# Side-chain recognition between a nanobody and an Hpt domain

The starting design was a 116-residue nanobody modelled against the helical face of an Hpt domain-containing protein from Neolewinella agarilytica. Every structure and binding outcome here was computed, and none was measured.

Target: MASGDLSFKQELIDVYLRDLTQMKRQLSKAFSERDFVSLKRVFHTLKSNAKVLGSDSLSALCLVLEKASEGKDLKRVASLLPEFSSQVKMHERDLKKSIKGLS

Starting nanobody: EVQLVESGGGLVQAGGSLRLFCAASGFTLSDDVMAWLRQAPGKRREWVALILQDGNTAYADSVKDRFTISRDNAKNTVSLQMNSLKPEDTAIYFCARAIEHLRVLWGQGTQVTVSS

Modelled complex:
Amino acid sequence: MASGDLSFKQELIDVYLRDLTQMKRQLSKAFSERDFVSLKRVFHTLKSNAKVLGSDSLSALCLVLEKASEGKDLKRVASLLPEFSSQVKMHERDLKKSIKGLS
Amino acid sequence: EVQLVESGGGLVQAGGSLRLFCAASGFTLSDDVMAWLRQAPGKRREWVALILQDGNTAYADSVKDRFTISRDNAKNTVSLQMNSLKPEDTAIYFCARAIEHLRVLWGQGTQVTVSS
Repeated sequence: MASGDLSFKQELIDVYLRDLTQMKRQLSKAFSERDFVSLKRVFHTLKSNAKVLGSDSLSALCLVLEKASEGKDLKRVASLLPEFSSQVKMHERDLKKSIKGLS
Repeated sequence: EVQLVESGGGLVQAGGSLRLFCAASGFTLSDDVMAWLRQAPGKRREWVALILQDGNTAYADSVKDRFTISRDNAKNTVSLQMNSLKPEDTAIYFCARAIEHLRVLWGQGTQVTVSS
């Protein structure tokens, strides 16, 4: 019954993929400027978005990065960025596959 | 018990305005992904507006620039301001919350009828 709303789920994924592109830009800028307030904010948002969109592993990693940003621990943030980038790429691929499977 | 309850529907003339409210109970709104959808008679339910965790919004083309979704965490509500209403906006309007793994919590709906 409620699962007949494929266009809603498809639009949510599309909007999120566009928003994710912007969040990656914001993250790169915040990291280069050592802007921990923005880092914390972006990781907090991505933590919630990833949970809704089915990546529990990315959500868990974003929680760790959010806490590191709150603590102004640039070394820890930097050390986790390779894994974060890998998980974001995998999340993007999974979401793009989900769009094809919904149509 | 976790619920979404819509209100504010009714009869309005074309060109008029309505504001729908969606009250959350059993949980506290924060950075939730929320949406409004509608179902016209004999048609599939379609999305109308959504608001993401960061406050970013999106609208269906048919309502863009006429409808505005907003979230008021202090009142534990989501609203839909509907301006310049047309007869084709006649539908049952549903509030929805996207939760983990794209599952959706639905409200019961509120009827909006736009007369010509």

Numbering is sequential along each chain, not an antibody scheme. The binder's A35, L37, W47 and L50 gathered around target F8, while its V33 met target L12. CDR2 lay across target E11, V15, D19, S48 and N49, and CDR3 formed backbone hydrogen bonds with target K51 and V52.

All replacements were in the binder. Each variant was compared with its parent, the best design up to then, and displaced it only if predicted to bind better.

## 1. D32S, Q53E and H101N

D32 in CDR1 had no steady contact, Q53 in CDR2 touched target S48 and hydrogen-bonded to N49, and H101 in CDR3 engaged target K51, V52, G54 and D56. Upon replacement, the complex was predicted to form about as readily. E53 retained only target S48, and N101 only the backbone bonds. The lost contacts were perhaps dispensable or offset.

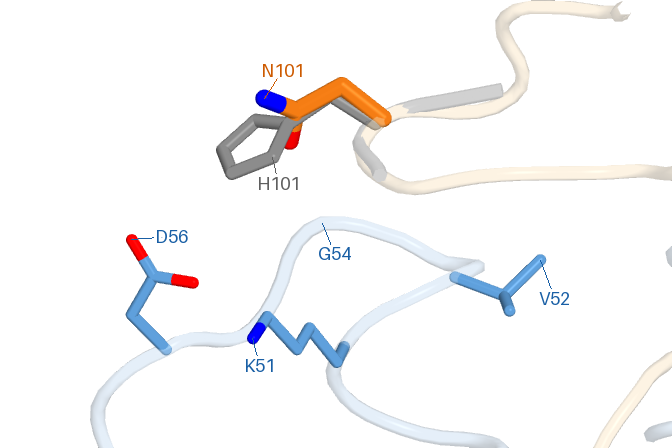
H101N beside target K51, V52, G54 and D56, with the old side chain gray, the new one orange and target residues blue. Only one of the repeated predictions is pictured each time, with dashes for its possible hydrogen bonds; the text counts only contacts that most of the models share.

## 2. Q53I, A58S and I99L

Q53 hydrogen-bonded to target N49, A58 in CDR2 grazed target E11 and V15, and I99 in CDR3 grazed target V52. Following these replacements, predicted binding was enhanced, and all were kept. I53 rested on target S48, S58 hydrogen-bonded to target E11, and binder N56 gained a bond to target D19. Pairing a hydroxyl with a carboxylate plausibly helped, though no replacement was isolated.

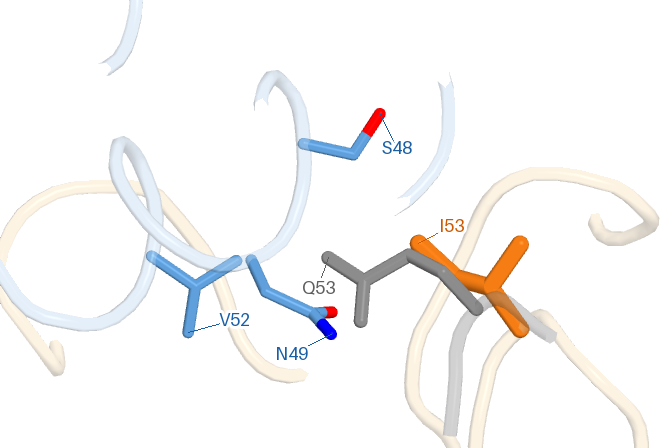
Q53I with target S48, N49 and V52.

## 3. N56P

N56 in CDR2 hydrogen-bonded to target D19. Built from the new parent, the proline variant was the stronger predicted binder and was retained. P56 only brushed that aspartate, but binder V33 regained target L12 and binder D54 reached target T45. A compact nonpolar residue may have seated the loop better, outweighing the lost bond.

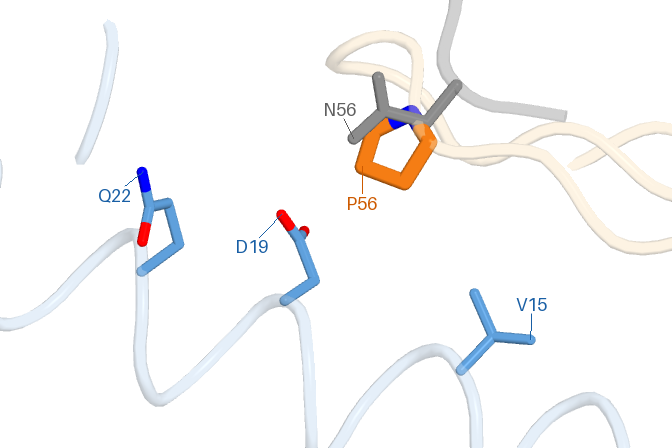
N56P with target V15, D19 and Q22.

## 4. I53K

I53 rested on target S48. The computed consequence of lysine was weakened binding, even though K53 hydrogen-bonded to target H44 and touched T45 and S48. Confining a flexible, positive side chain without an acidic partner may have cost more than these contacts returned.

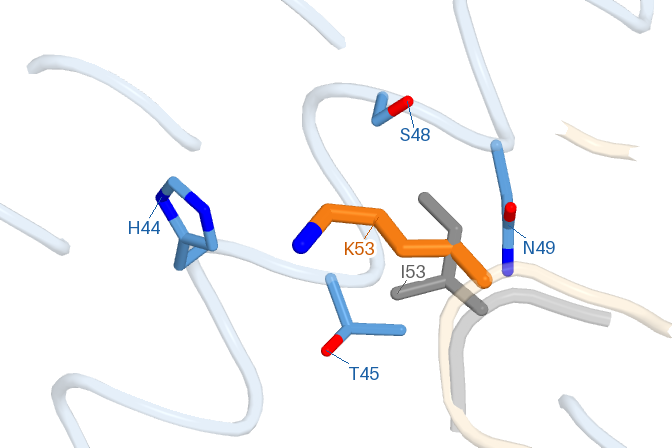
I53K with target H44, T45, S48 and N49.

## 5. V33I and D54S

V33 in CDR1 touched target L12, while D54 in CDR2 lay against target T45 and near the like-charged D19. Predicted binding improved, and this variant became the parent. I33 spanned target L12 and V52, and S54 hydrogen-bonded to target D19. Fuller hydrophobic packing and relief of repulsion could both have contributed.

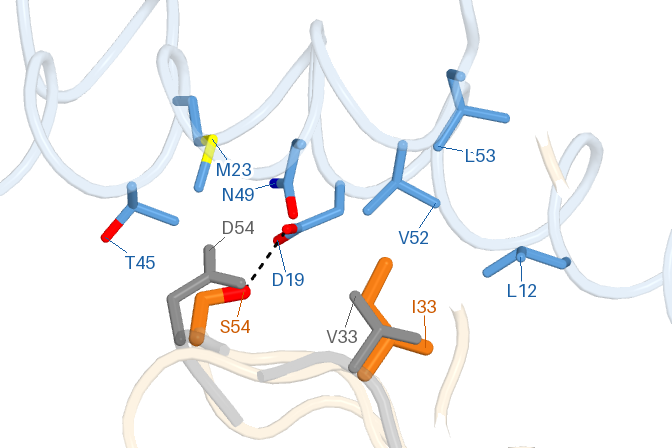
V33I and D54S with target L12, D19, T45 and V52 among their neighbours.

## 6. S58I

S58 lay against target E11 and hydrogen-bonded to it. Isoleucine here likely made a far poorer binder than the parent. I58 leaned on target V15 instead, and binder I33, W47 and L50 each lost a contact. The branched side chain probably both removed the glutamate's partner and disturbed nearby packing.

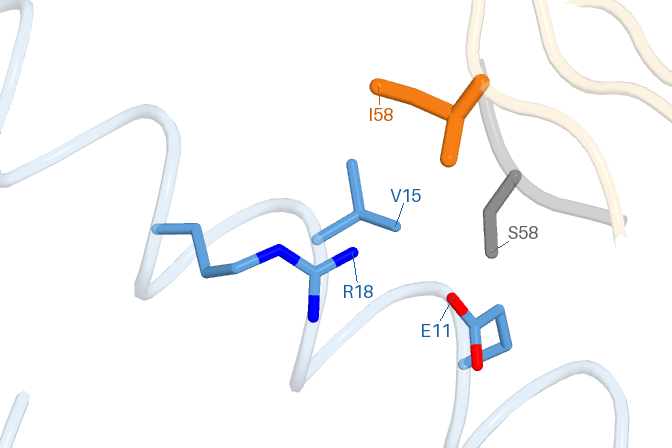
S58I with target E11, V15 and R18.

## 7. S54N and E100D

S54 hydrogen-bonded to target D19, and E100 in CDR3 lay against target K51. With both replaced, the modelled complex formed less readily. Both interactions survived, and N54 added target T45 as binder I53 shifted from it to S48. The contacts did not clearly explain the decline.

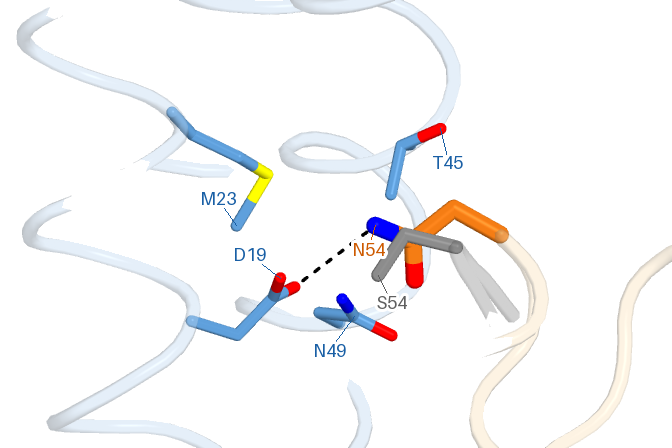
S54N with target D19, M23, T45 and N49.

## 8. I33V and L52W

I33 bridged target L12 and V52, and L52 in CDR2 covered target V15 and D19. Following the replacements, predicted binding was greatly reduced. V33 lost target L12, while W52 hydrogen-bonded to that residue's backbone and spread over target V15, Y16, N49 and L53. The indole may have been too bulky, though the shorter valine could share responsibility.

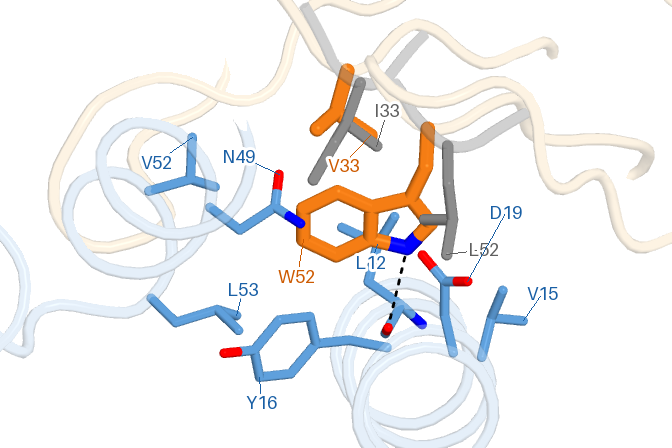
L52W and I33V with target residues including L12, V15, Y16 and V52.

## 9. L29V and D32S

Neither CDR1 residue had a steady target contact. The variant was the stronger predicted binder and succeeded its parent. V29 and S32 made no steady contact either, so any benefit was presumably indirect, perhaps through the loop's shape.

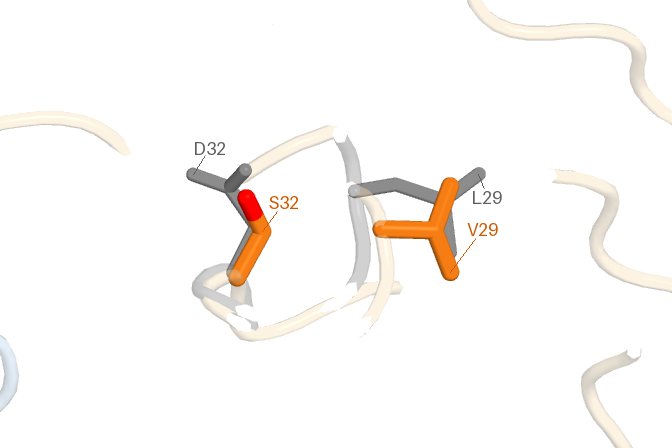
L29V and D32S, with no target residue close enough to be drawn.

## 10. P56V and E100D

P56 rested on target D19, and E100 on target K51. The predicted consequence was roughly preserved binding. V56 grazed target V15 and D19, and D100 stayed against the lysine. Another small nonpolar residue and a shorter acid seemed acceptable together.

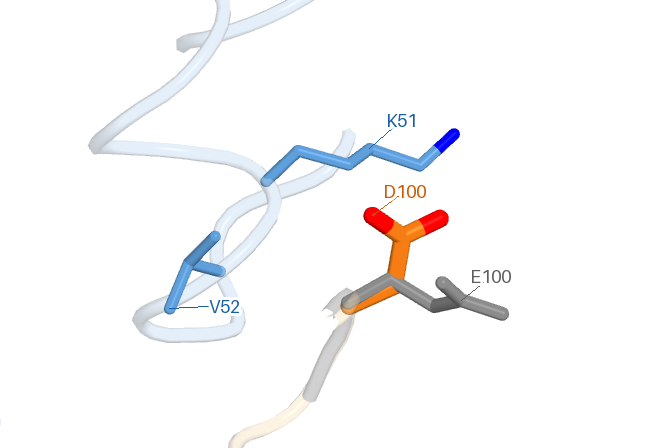
E100D with target K51 and V52.

## 11. V104I

V104 in CDR3 only skimmed target F8. With isoleucine, computed binding persisted essentially unchanged. I104 made fuller contact with the ring, suggesting that extra packing from this side added little.

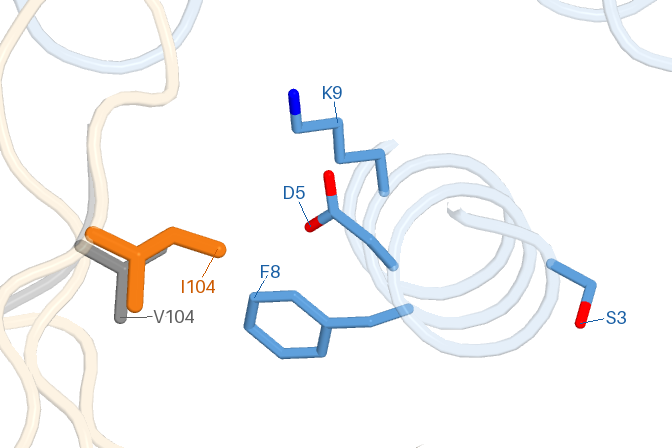
V104I with target S3, D5, F8 and K9.

## 12. L52D and S54D

L52 covered target V15 and D19, and S54 hydrogen-bonded to the latter. The double aspartate variant was expected to be a far poorer binder. D52 hydrogen-bonded to target N49 but sat near the negative D19, while D54 turned to a salt bridge with target R41. Repulsion and lost hydrophobic cover probably outweighed the new polar contacts.

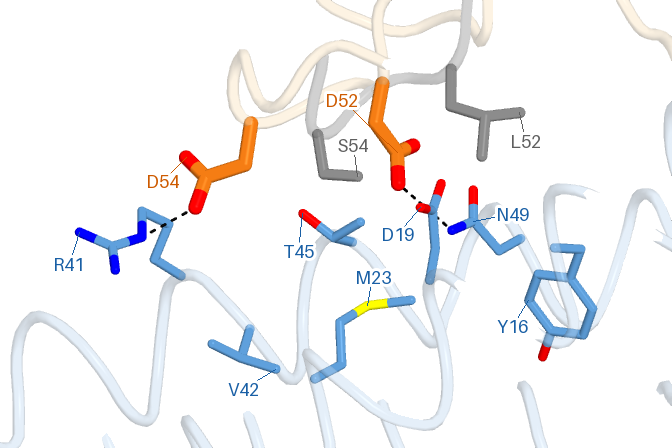
L52D and S54D with target residues including D19, R41 and N49.

## 13. E100D, L102G and V104Y

In CDR3, E100 touched target K51, L102 touched target K9 and bonded to the V52 backbone, and V104 skimmed target F8. Upon replacement, the complex was predicted to form less readily. G102 kept the backbone bond but lost target K9, while Y104 contacted target M1 and F8. Glycine may have loosened the loop, although its effect was not separated from the others.

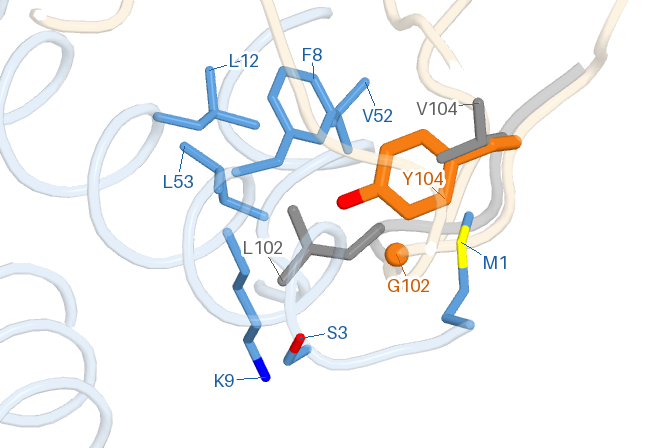
L102G and V104Y with target residues including M1, F8, K9 and V52.

## 14. T57S and E100L

T57 in CDR2 had no steady contact, and E100 lay against target K51. Following these replacements, modelled binding was sharply reduced. L100 still touched the lysine, but binder H101 lost its bonds to target D56 and the K51 backbone. An acid beside the lysine may help hold CDR3 in register, though a contribution from T57S could not be excluded.

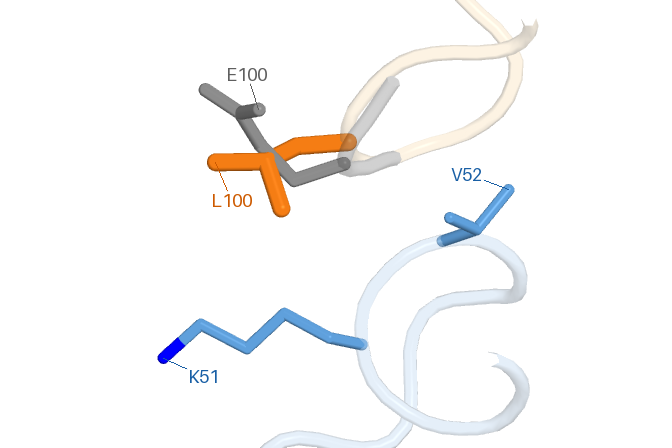
E100L with target K51 and V52.

## 15. E100D and H101I

E100 touched target K51, while H101 bonded to the target's K51 and V52 backbone and to D56, and touched G54. This variant was by far the weaker predicted binder. I101 moved onto target I13 and L53, D100 left the lysine, and binder L102 lost its backbone bond. Since D100 had been tolerated in variant 10 and N101 in variant 1, the hydrophobic isoleucine probably drew the loop out of place.

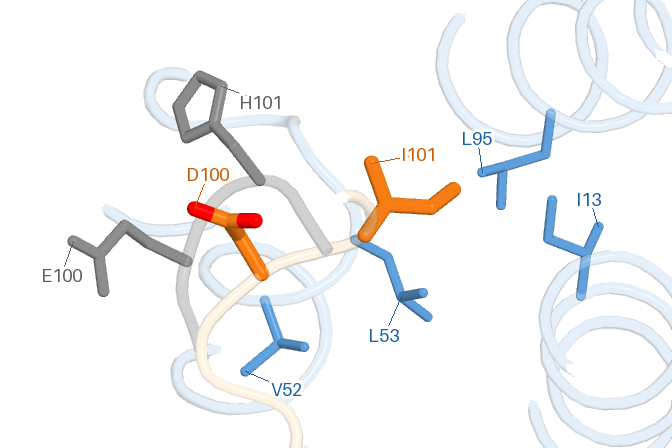
H101I and E100D with target I13, V52, L53 and L95, the old binder laid onto the new pose.

## 16. D31S and I33V

In CDR1, D31 hydrogen-bonded to target H44, and I33 bridged target L12 and V52. The computed consequence was greatly weakened binding. S31 had no steady contact, and V33 reached only target L12. The loop had apparently lost both a polar anchor and part of its hydrophobic grip.

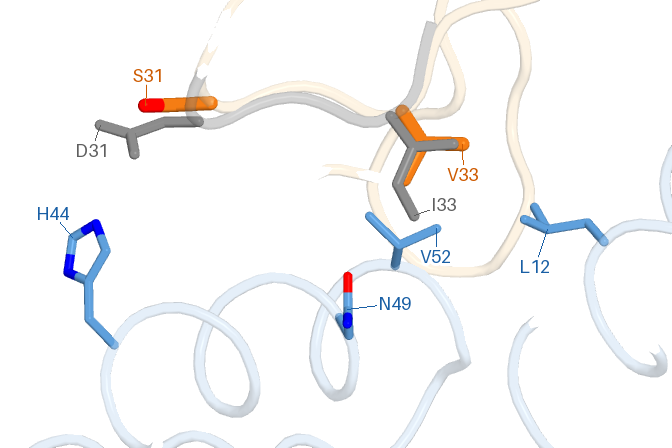
I33V and D31S with target L12, H44, N49 and V52.

## 17. I53P, P56V and V104I

I53 rested on target T45, P56 lay on target D19, and V104 skimmed target F8. Relative to the parent, predicted binding stayed about level. P53 touched target T45 and N49, V56 grazed target V15 and D19, and I104 met target F8. These positions seemed tolerant of exchanges among modest nonpolar residues.

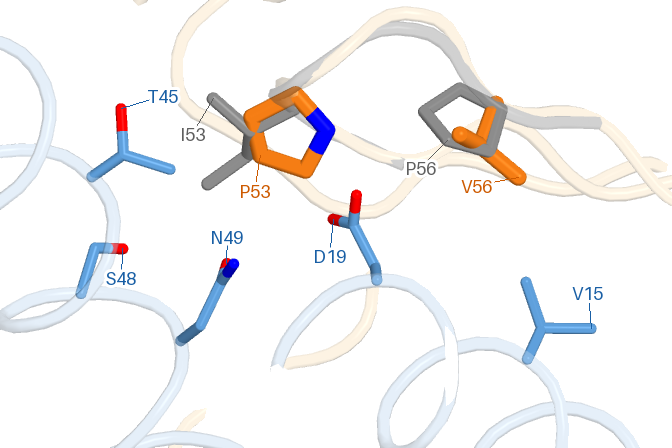
I53P and P56V with target V15, D19, T45, S48 and N49.

## 18. L52W and L102M

L52 covered target V15 and D19, while L102 touched target K9 and bonded to the V52 backbone. The variant was likely a much poorer binder than its parent. W52 spread across the target's helices and hydrogen-bonded to D19, and M102 added target I13 and L53. Both variants containing W52 fared badly despite wider contact, implicating its bulk without isolating it.

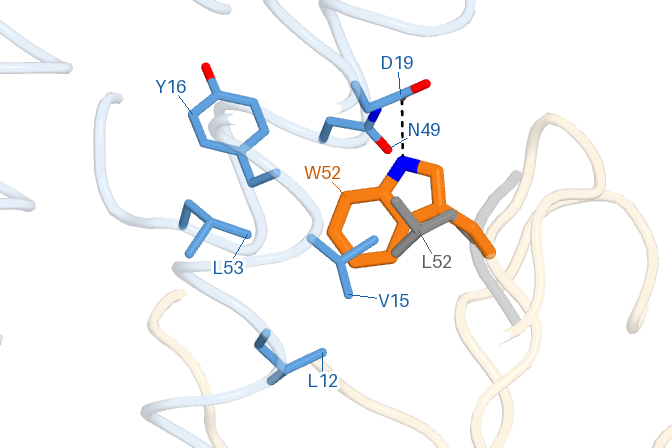
L52W with target L12, V15, Y16, D19, N49 and L53.

## 19. I33V

I33 spanned target L12 and V52. Upon this replacement alone, the complex was predicted to form less readily. V33 merely grazed target L12 and N49, suggesting that isoleucine's extra carbon filled the space between the target's hydrophobic residues. The decline was smaller than in variants 8 and 16, so L52W and D31S probably carried penalties of their own.

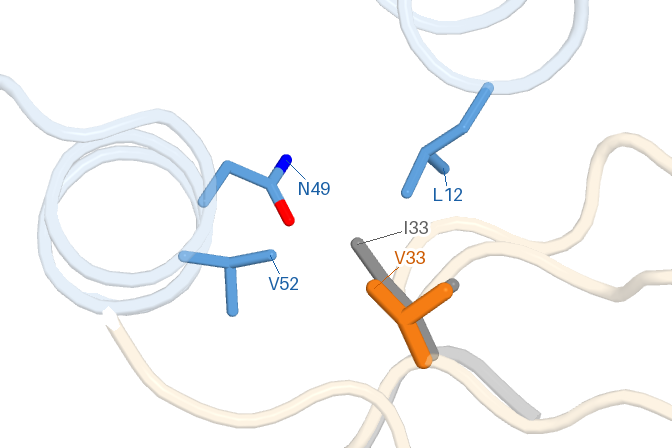
I33V with target L12, N49 and V52.

## What this target wants from a binder

The best design overall was variant 9, carrying L29V, D32S, V33I, Q53I, D54S, N56P, A58S and I99L. It was predicted to bind far better than the starting nanobody, with a confidently modelled interface.

Final nanobody: EVQLVESGGGLVQAGGSLRLFCAASGFTVSDSIMAWLRQAPGKRREWVALILISGPTSYADSVKDRFTISRDNAKNTVSLQMNSLKPEDTAIYFCARALEHLRVLWGQGTQVTVSS

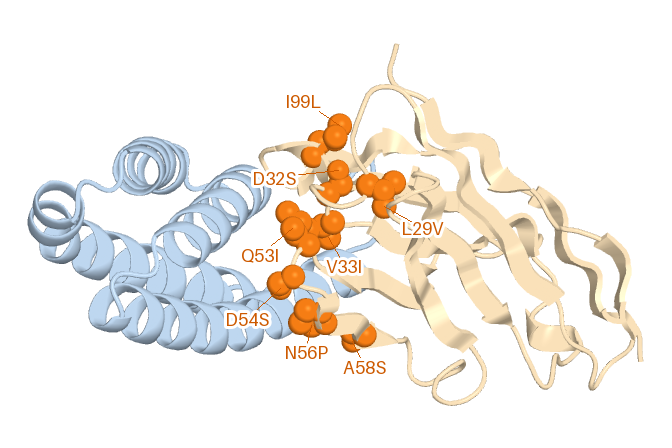
The whole final complex, with the target pale blue, the binder pale orange and side chains that differ from the start as orange spheres.

The predictions favored a closely fitted hydrophobic centre. Binder A35, W47 and L50, which were never varied, covered target F8. Isoleucine at binder position 33 bridged target L12 and V52, and leucine at 52 covered target V15. Modest nonpolar residues suited binder positions 53 and 56.

Around this centre, the predictions favored matched polar partners: serines at binder positions 54 and 58 for target D19 and E11, and aspartate at 31 for target H44. CDR3 fared best with an acid at 100 beside target K51, a polar residue at 101 and leucine at 102, preserving its backbone bonds to target K51 and V52.

The models argued against valine at binder position 33, lysine at 53 and isoleucine at 58. From combined replacements, they also disfavored tryptophan at 52, acids facing target D19, hydrophobic residues at 100 or 101, and glycine at 102. Additional contacts often accompanied weaker predicted binding, so matching size and charge appeared to matter more than touching more of the target.